# A nanobody against lumazine-binding protein

This site on lumazine-binding protein from Pseudomonadota poses a mixed chemical problem. Nonpolar side chains from a helix and nearby strands lie beside charged groups and exposed backbone, so a binder must cover the former while finding partners for the latter. All structures and binding effects described here are computed, not measured.

Target sequence: MAQAENAPSNPQVTSNKTVSKSTYVEDYQAITEVLNKYIEGCKQAKSSIMKSAFNEHATMYSVGADGKLAGGAIPILFEGIDKDFRPSPDAQAAITRIEIVGNAASARIDANAMSGIAFTDFFHLLKVEGKWTVVSKIFQTHPAP

Starting nanobody: QVQLQESGGGLVQPGGSLRLSCAASGFTSSYAFVYWVRQAPEKGLEWVSTIFLLDGNAYYKESVKGRFTVSRDNAKNTLYLQMNSLKPEDAAQYYCATTTKDDDGELKDYRGQGTQVTVSS

In silico complex, binder last:
Amino acid sequence: MAQAENAPSNPQVTSNKTVSKSTYVEDYQAITEVLNKYIEGCKQAKSSIMKSAFNEHATMYSVGADGKLAGGAIPILFEGIDKDFRPSPDAQAAITRIEIVGNAASARIDANAMSGIAFTDFFHLLKVEGKWTVVSKIFQTHPAP
Amino acid sequence: QVQLQESGGGLVQPGGSLRLSCAASGFTSSYAFVYWVRQAPEKGLEWVSTIFLLDGNAYYKESVKGRFTVSRDNAKNTLYLQMNSLKPEDAAQYYCATTTKDDDGELKDYRGQGTQVTVSS
């Protein structure tokens, strides 16, 4: 006679709120993939490889030796890659920092021997319509070692 | 098409100074790299310095660092190599040069005719 009750009645209208799972690993991997397109585009000196990493409204800026702001809308990067970079299969580049908060991220890339120069890039990324995309790049070139 | 023309070479005594000029035209990108290279008789080309046109930052061969300075006059599309404390080993034909891709995607090297620097006592 003591059989376990096996079917509970339905509770009140369930507010089955979204059960959040950590998306950090997925976001980290997606951001890494985006930044690797940029690195590979630099190494091969082909902007077509990197274009999808950037939002169409993205910008790139640096400070020149005269102390003035240089750069502008992201096509200036693509033109420079296509015209003035050369393939650098032995270049070393690493994503040295990624920080993620919700739909926003920052990242750092350090590169050596990339078309004969070294540089550090700082990136800001946003997750726009489910896709991570670069919206800002600023950078500093370094003397070659 | 990129064209480069060097000038300003001459004869100086050790410890003297010269300012070389590189008149440049035909660049279609602010991302160009321009080099100063030199060649002594029966020697290969030796890299001296690089300037990145976008930011104006310059890089130097160790043996000339602190003695040579590259600068740019944006208004004239002219690059300069200021050479101070010249030594006999600096004597060479000096060229400004660049490498860029043509319309077919092929790397092309451009340089001028060069300008001679002679250092003698």

Numbering is sequential along each chain, not by an antibody scheme. All changes are in the binder.

## The helix face and the strand edge

The first design, Y31F+D55N, alters two binding loops. In CDR1, Y31 rests against target M60, I76, L77, G80 and D84; in CDR2, D55 hydrogen-bonds to target T141 and pairs backbones with target A65. Predicted affinity falls. F31 loses contact with target I76 and D84, while N55 keeps the backbone pairing and touches target G64 but gives up the T141 bond. Either loss could be responsible.

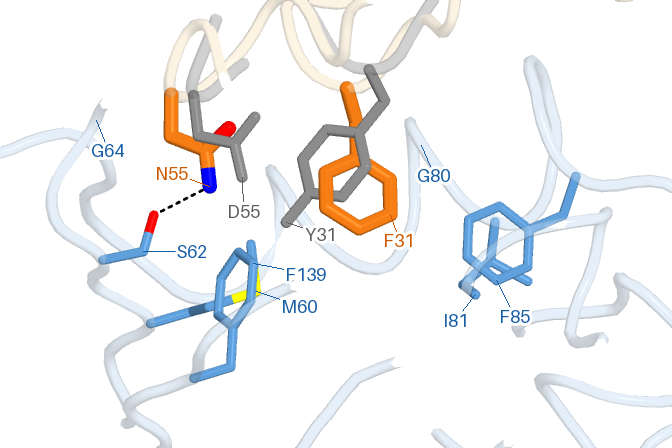
Y31F+D55N with target M60, G64, G80 and F139; old side chains are gray, new ones orange and target residues blue. Each close-up shows one of several predicted models, with close polar atoms joined by dashes; the text counts only contacts that most of the models share.

N57Y replaces a CDR2 asparagine that hydrogen-bonds to target T141. The change is predicted to strengthen binding and is carried forward. The tyrosine lies against target G64 and A65, suggesting that a flat ring over these small residues is worth more than the original bond.

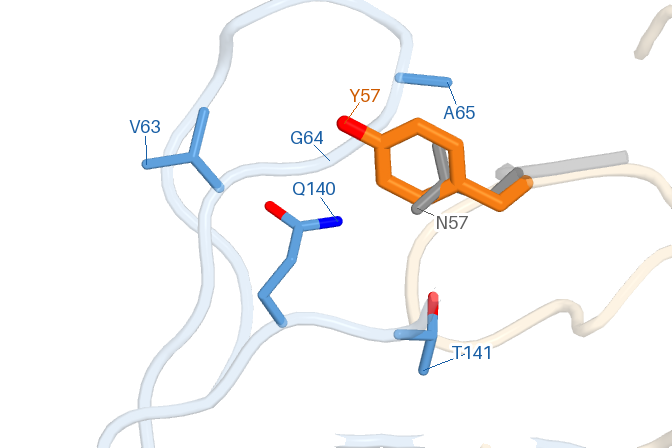
N57Y beside target G64, A65, Q140 and T141.

A32K+D55Y enlarges a CDR1 alanine that grazes target D84 and replaces the aspartate bonded to target A65 and T141. Predicted binding is much weaker than for the best design so far. The binder cannot be placed reliably, so contacts offer no explanation, though crowding is plausible.

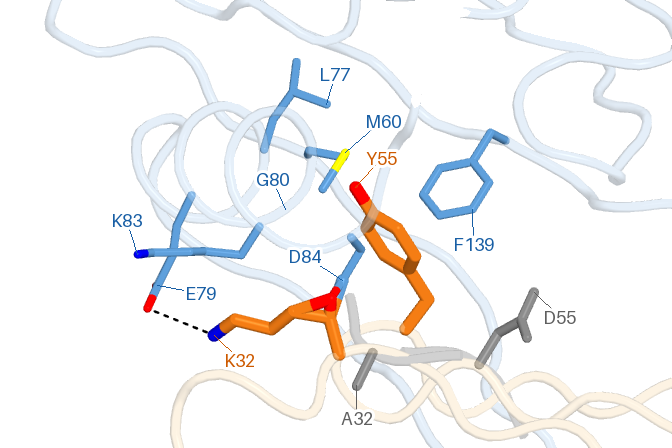
A32K+D55Y with target M60, K83, D84 and F139.

D103N removes a charge from a CDR3 residue that only brushes target K83. Predicted affinity is essentially unchanged, and the aspartate stays. N103 makes no lasting contact, consistent with a peripheral position at this stage.

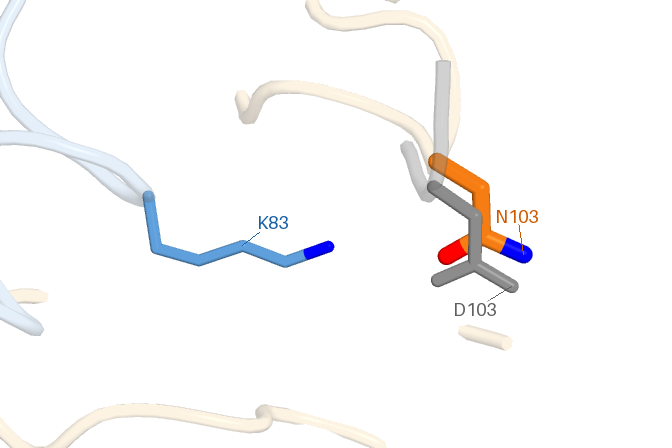
D103N near target K83.

Y31V+T100N replaces the ring spanning target M60, the helix and F85, together with a CDR3 threonine bonded to target D84 and the K83 backbone. Predicted affinity decreases sharply. V31 reaches only target G80, and N100 keeps only the D84 bond. Valine is probably too short for this surface, although the lost backbone bond may also matter.

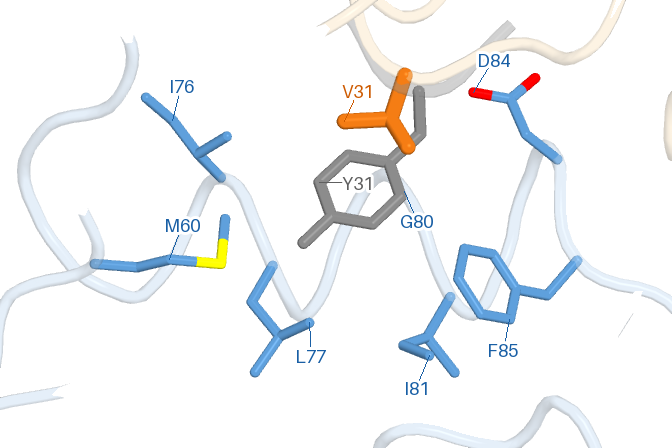
Y31V among target M60, I76, L77, G80 and F85.

Y31F+G56Q removes the hydroxyl from that same ring and adds a side chain to a CDR2 glycine that scarcely meets target A65. The predicted effect is positive, and both changes join N57Y in the best design so far. F31 retains most of the tyrosine's contacts, Q56 hydrogen-bonds to target D66, and binder Y57 now also engages target Q140, T141 and P143. The new CDR2 contacts are a likely source of the gain, but neither change is tested alone.

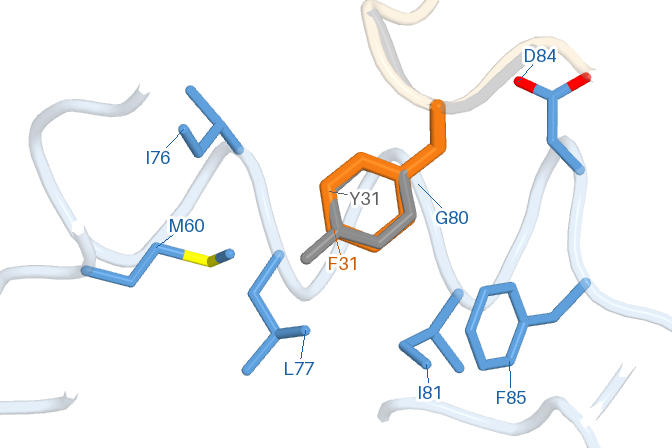
Y31F among target M60, L77, G80, D84 and F85.

## The strands and the charged rim

In F33N+Y57R, two rings become polar side chains. F33 in CDR1 covers target F85 and I117, while Y57 bridges target G64, A65, Q140, T141 and P143. Predicted affinity falls steeply. N33 hardly reaches the target; R57 bonds to the target V63 backbone and touches A65 and Q140, but covers less of the site. The bond from binder Q56 to target D66 also disappears. Lost packing at either position could explain the result.

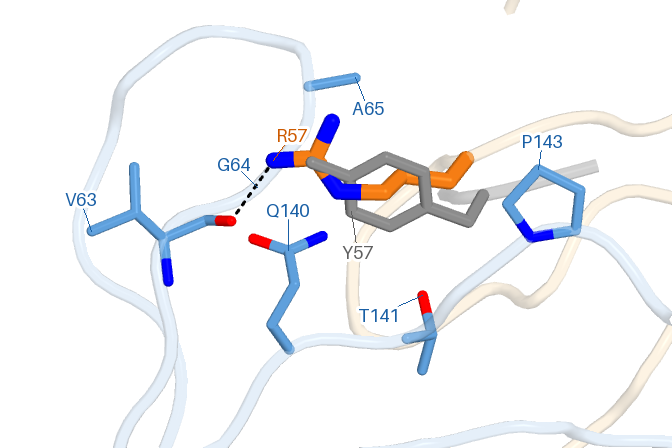
Y57R beside target V63, A65, Q140 and P143.

D55N+D103Q neutralizes the aspartate bonded to target A65 and T141 and the one that now forms a salt bridge with target K83. The pair is predicted to weaken binding. N55 preserves its hydrogen bonds, whereas Q103 has no stable partner. The missing salt bridge is one candidate cause, but D55N also appears in the first design, so the charge at 55 may matter too.

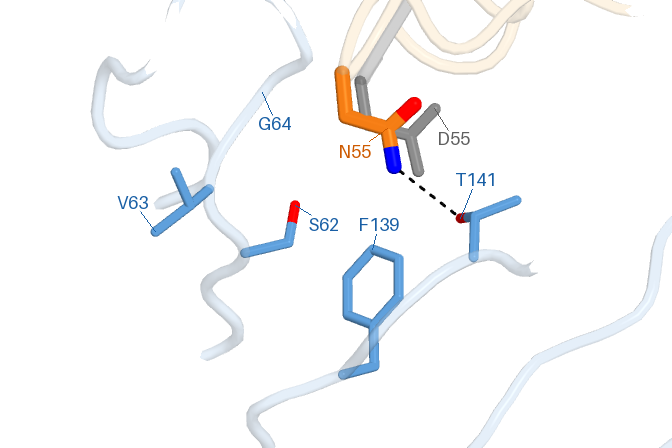
D55N beside target S62, G64, F139 and T141.

Y57N+T100R restores asparagine in place of the ring bridging the target strands and replaces the threonine bonded to target K83 and D84. Here the predicted effect is negative. N57 hydrogen-bonds to target T141 and R100 forms a salt bridge with target D84. These apparently fail to make up for the lost ring packing and the lost bonds to target D66 and the K83 backbone.

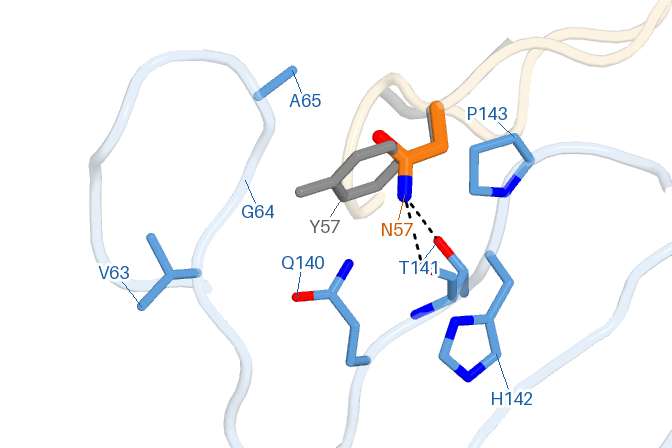
Y57N with target G64, A65, T141 and H142.

Y57N+T99F pairs the same reversal with a change to a CDR3 threonine that touches and hydrogen-bonds to target R86. Predicted binding is far weaker. N57 only skims the strands, and F99 meets R86 without the hydrogen bond. Links to target D66 and from binder D103 to target K83 also vanish, so the cost is probably spread across both loops.

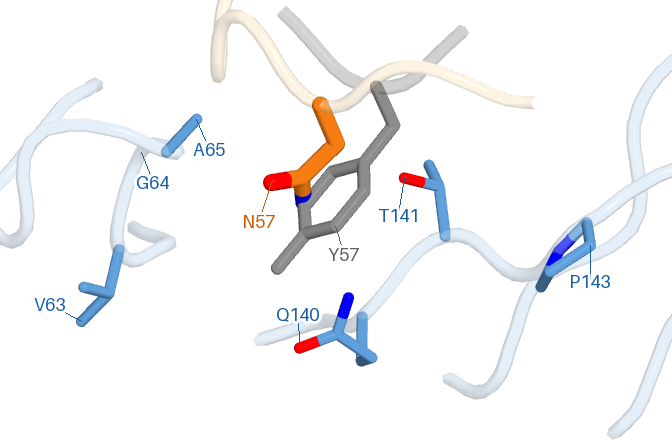
Y57N with target V63, G64, A65, Q140 and T141.

## The nonpolar patches

F33Q puts an amide in place of the ring lying on target F85 and I117. Predicted affinity holds about level, and phenylalanine is retained. Q33 still touches I117 and adds a hydrogen bond to the target S115 backbone, which may offset the lost F85 contact. An aromatic ring therefore seems dispensable here.

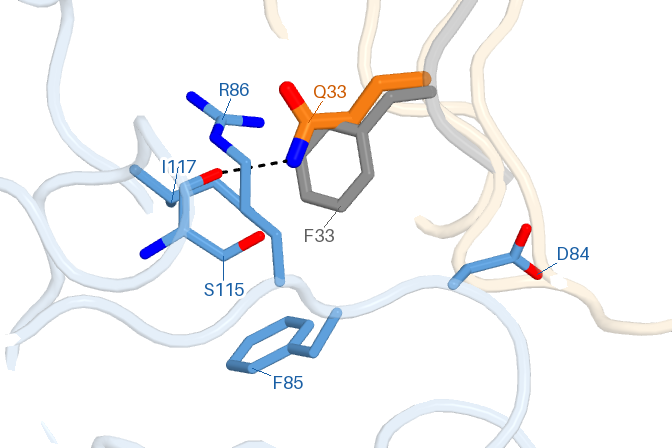
F33Q among target F85, S115 and I117.

L54R+D103Y replaces a CDR2 leucine resting on target F139 and the aspartate paired with target K83. Predicted affinity decreases greatly. No dependable bound arrangement emerges, leaving the cause uncertain, but a charge on this nonpolar patch would be costly to strip of water.

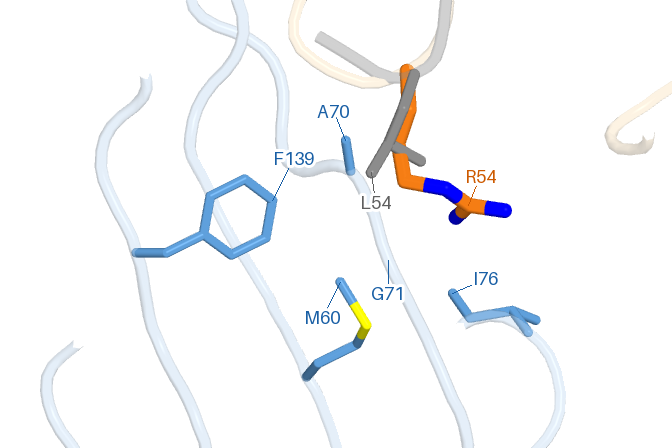
L54R, overlaid on the earlier design's pose, with target M60, A70, I76 and F139.

F33V+Y59L shrinks two aromatic residues: F33, on target F85 and I117, and Y59 in CDR2, which touches target I117 and A144 and bonds to the H142 backbone. The predicted effect is strongly negative. V33 keeps only I117, and L59 touches target P143 and A144 without the hydrogen bond. Bonds from binder Y57 to target Q140 and binder T100 to target D84 are lost too, suggesting a wider disturbance of the fit.

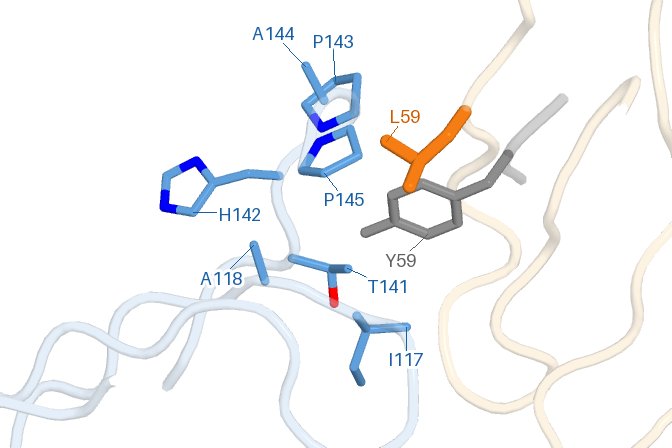
Y59L near target I117, H142, P143 and A144.

Y35E+L54F changes a CDR1 tyrosine in marginal contact with target R86 and the leucine on target F139. Predicted affinity rises, and both changes enter the best design so far. F54 keeps F139 and extends to target M60, A70, G71 and I76, while E35 makes no persistent contact. Fuller coverage of the nonpolar patch is the likely reason, though a contribution from the glutamate cannot be excluded.

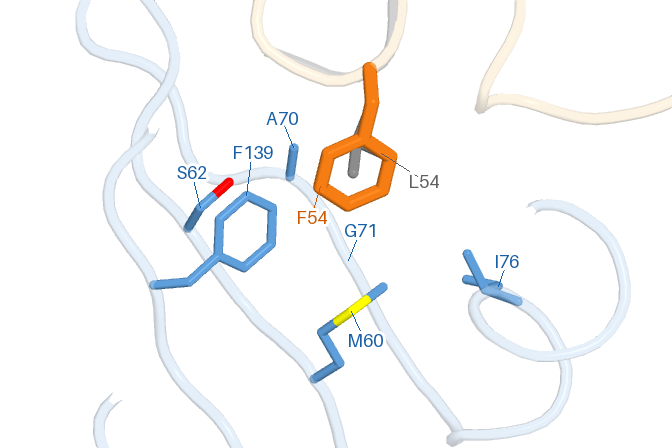
L54F among target M60, A70, G71, I76 and F139.

F33W enlarges the ring that now sits against target F85, S115 and I117. This change is predicted to weaken binding substantially. W33 leaves those residues and lies on target R86 instead, and binder Y59 loses target I117. The indole is probably too bulky for a space that accepts phenylalanine or glutamine.

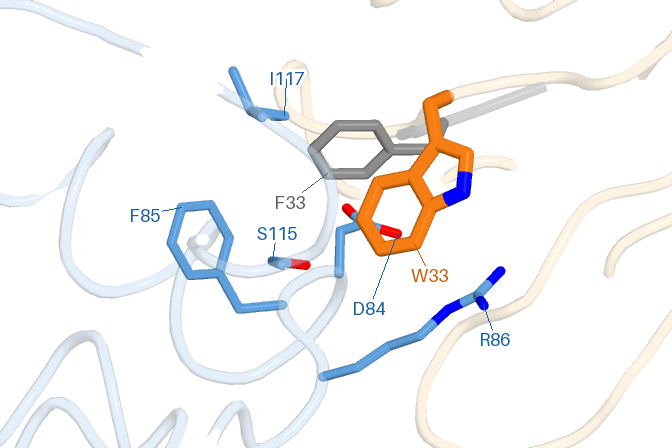
F33W with target F85, R86, S115 and I117.

## The interface as a whole

The best design overall carries Y31F+Y35E+L54F+G56Q+N57Y. Its interface is modelled with confidence, and its predicted binding is much stronger than that of the starting nanobody.

Final sequence: QVQLQESGGGLVQPGGSLRLSCAASGFTSSFAFVEWVRQAPEKGLEWVSTIFLFDQYAYYKESVKGRFTVSRDNAKNTLYLQMNSLKPEDAAQYYCATTTKDDDGELKDYRGQGTQVTVSS

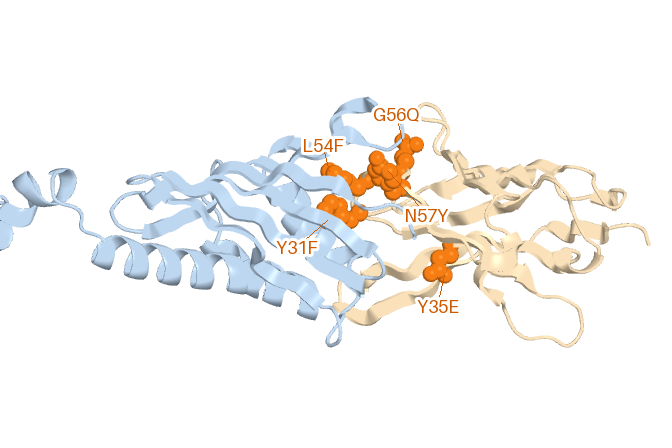
The final complex, with the target pale blue, the binder pale orange and side chains that differ from the start as orange spheres.

The predictions favor aromatic rings at three binder positions: 31 against the target helix, 54 over the patch around target M60 and F139, and 57 across target G64 and A65. Tyrosine at 57 has the most direct support, since it improves the design on its own. Binder position 33 calls for a side chain that fits beside target I117, with phenylalanine and glutamine serving about equally.

Around this core, the favored designs keep polar partners: binder D55 for target T141, Q56 for target D66, Y59 for the target H142 backbone, T99 for target R86, and T100 and D103 for the target K83–D84 rim. The evidence for these comes mostly from paired changes, so their separate worth is uncertain.

The predictions argue most clearly against tryptophan at binder position 33. More tentatively, they disfavor small replacements for the rings at 31, 33, 57 and 59, arginine at 54 or 57, and bulky substitutes at 32, 55, 99 and 100.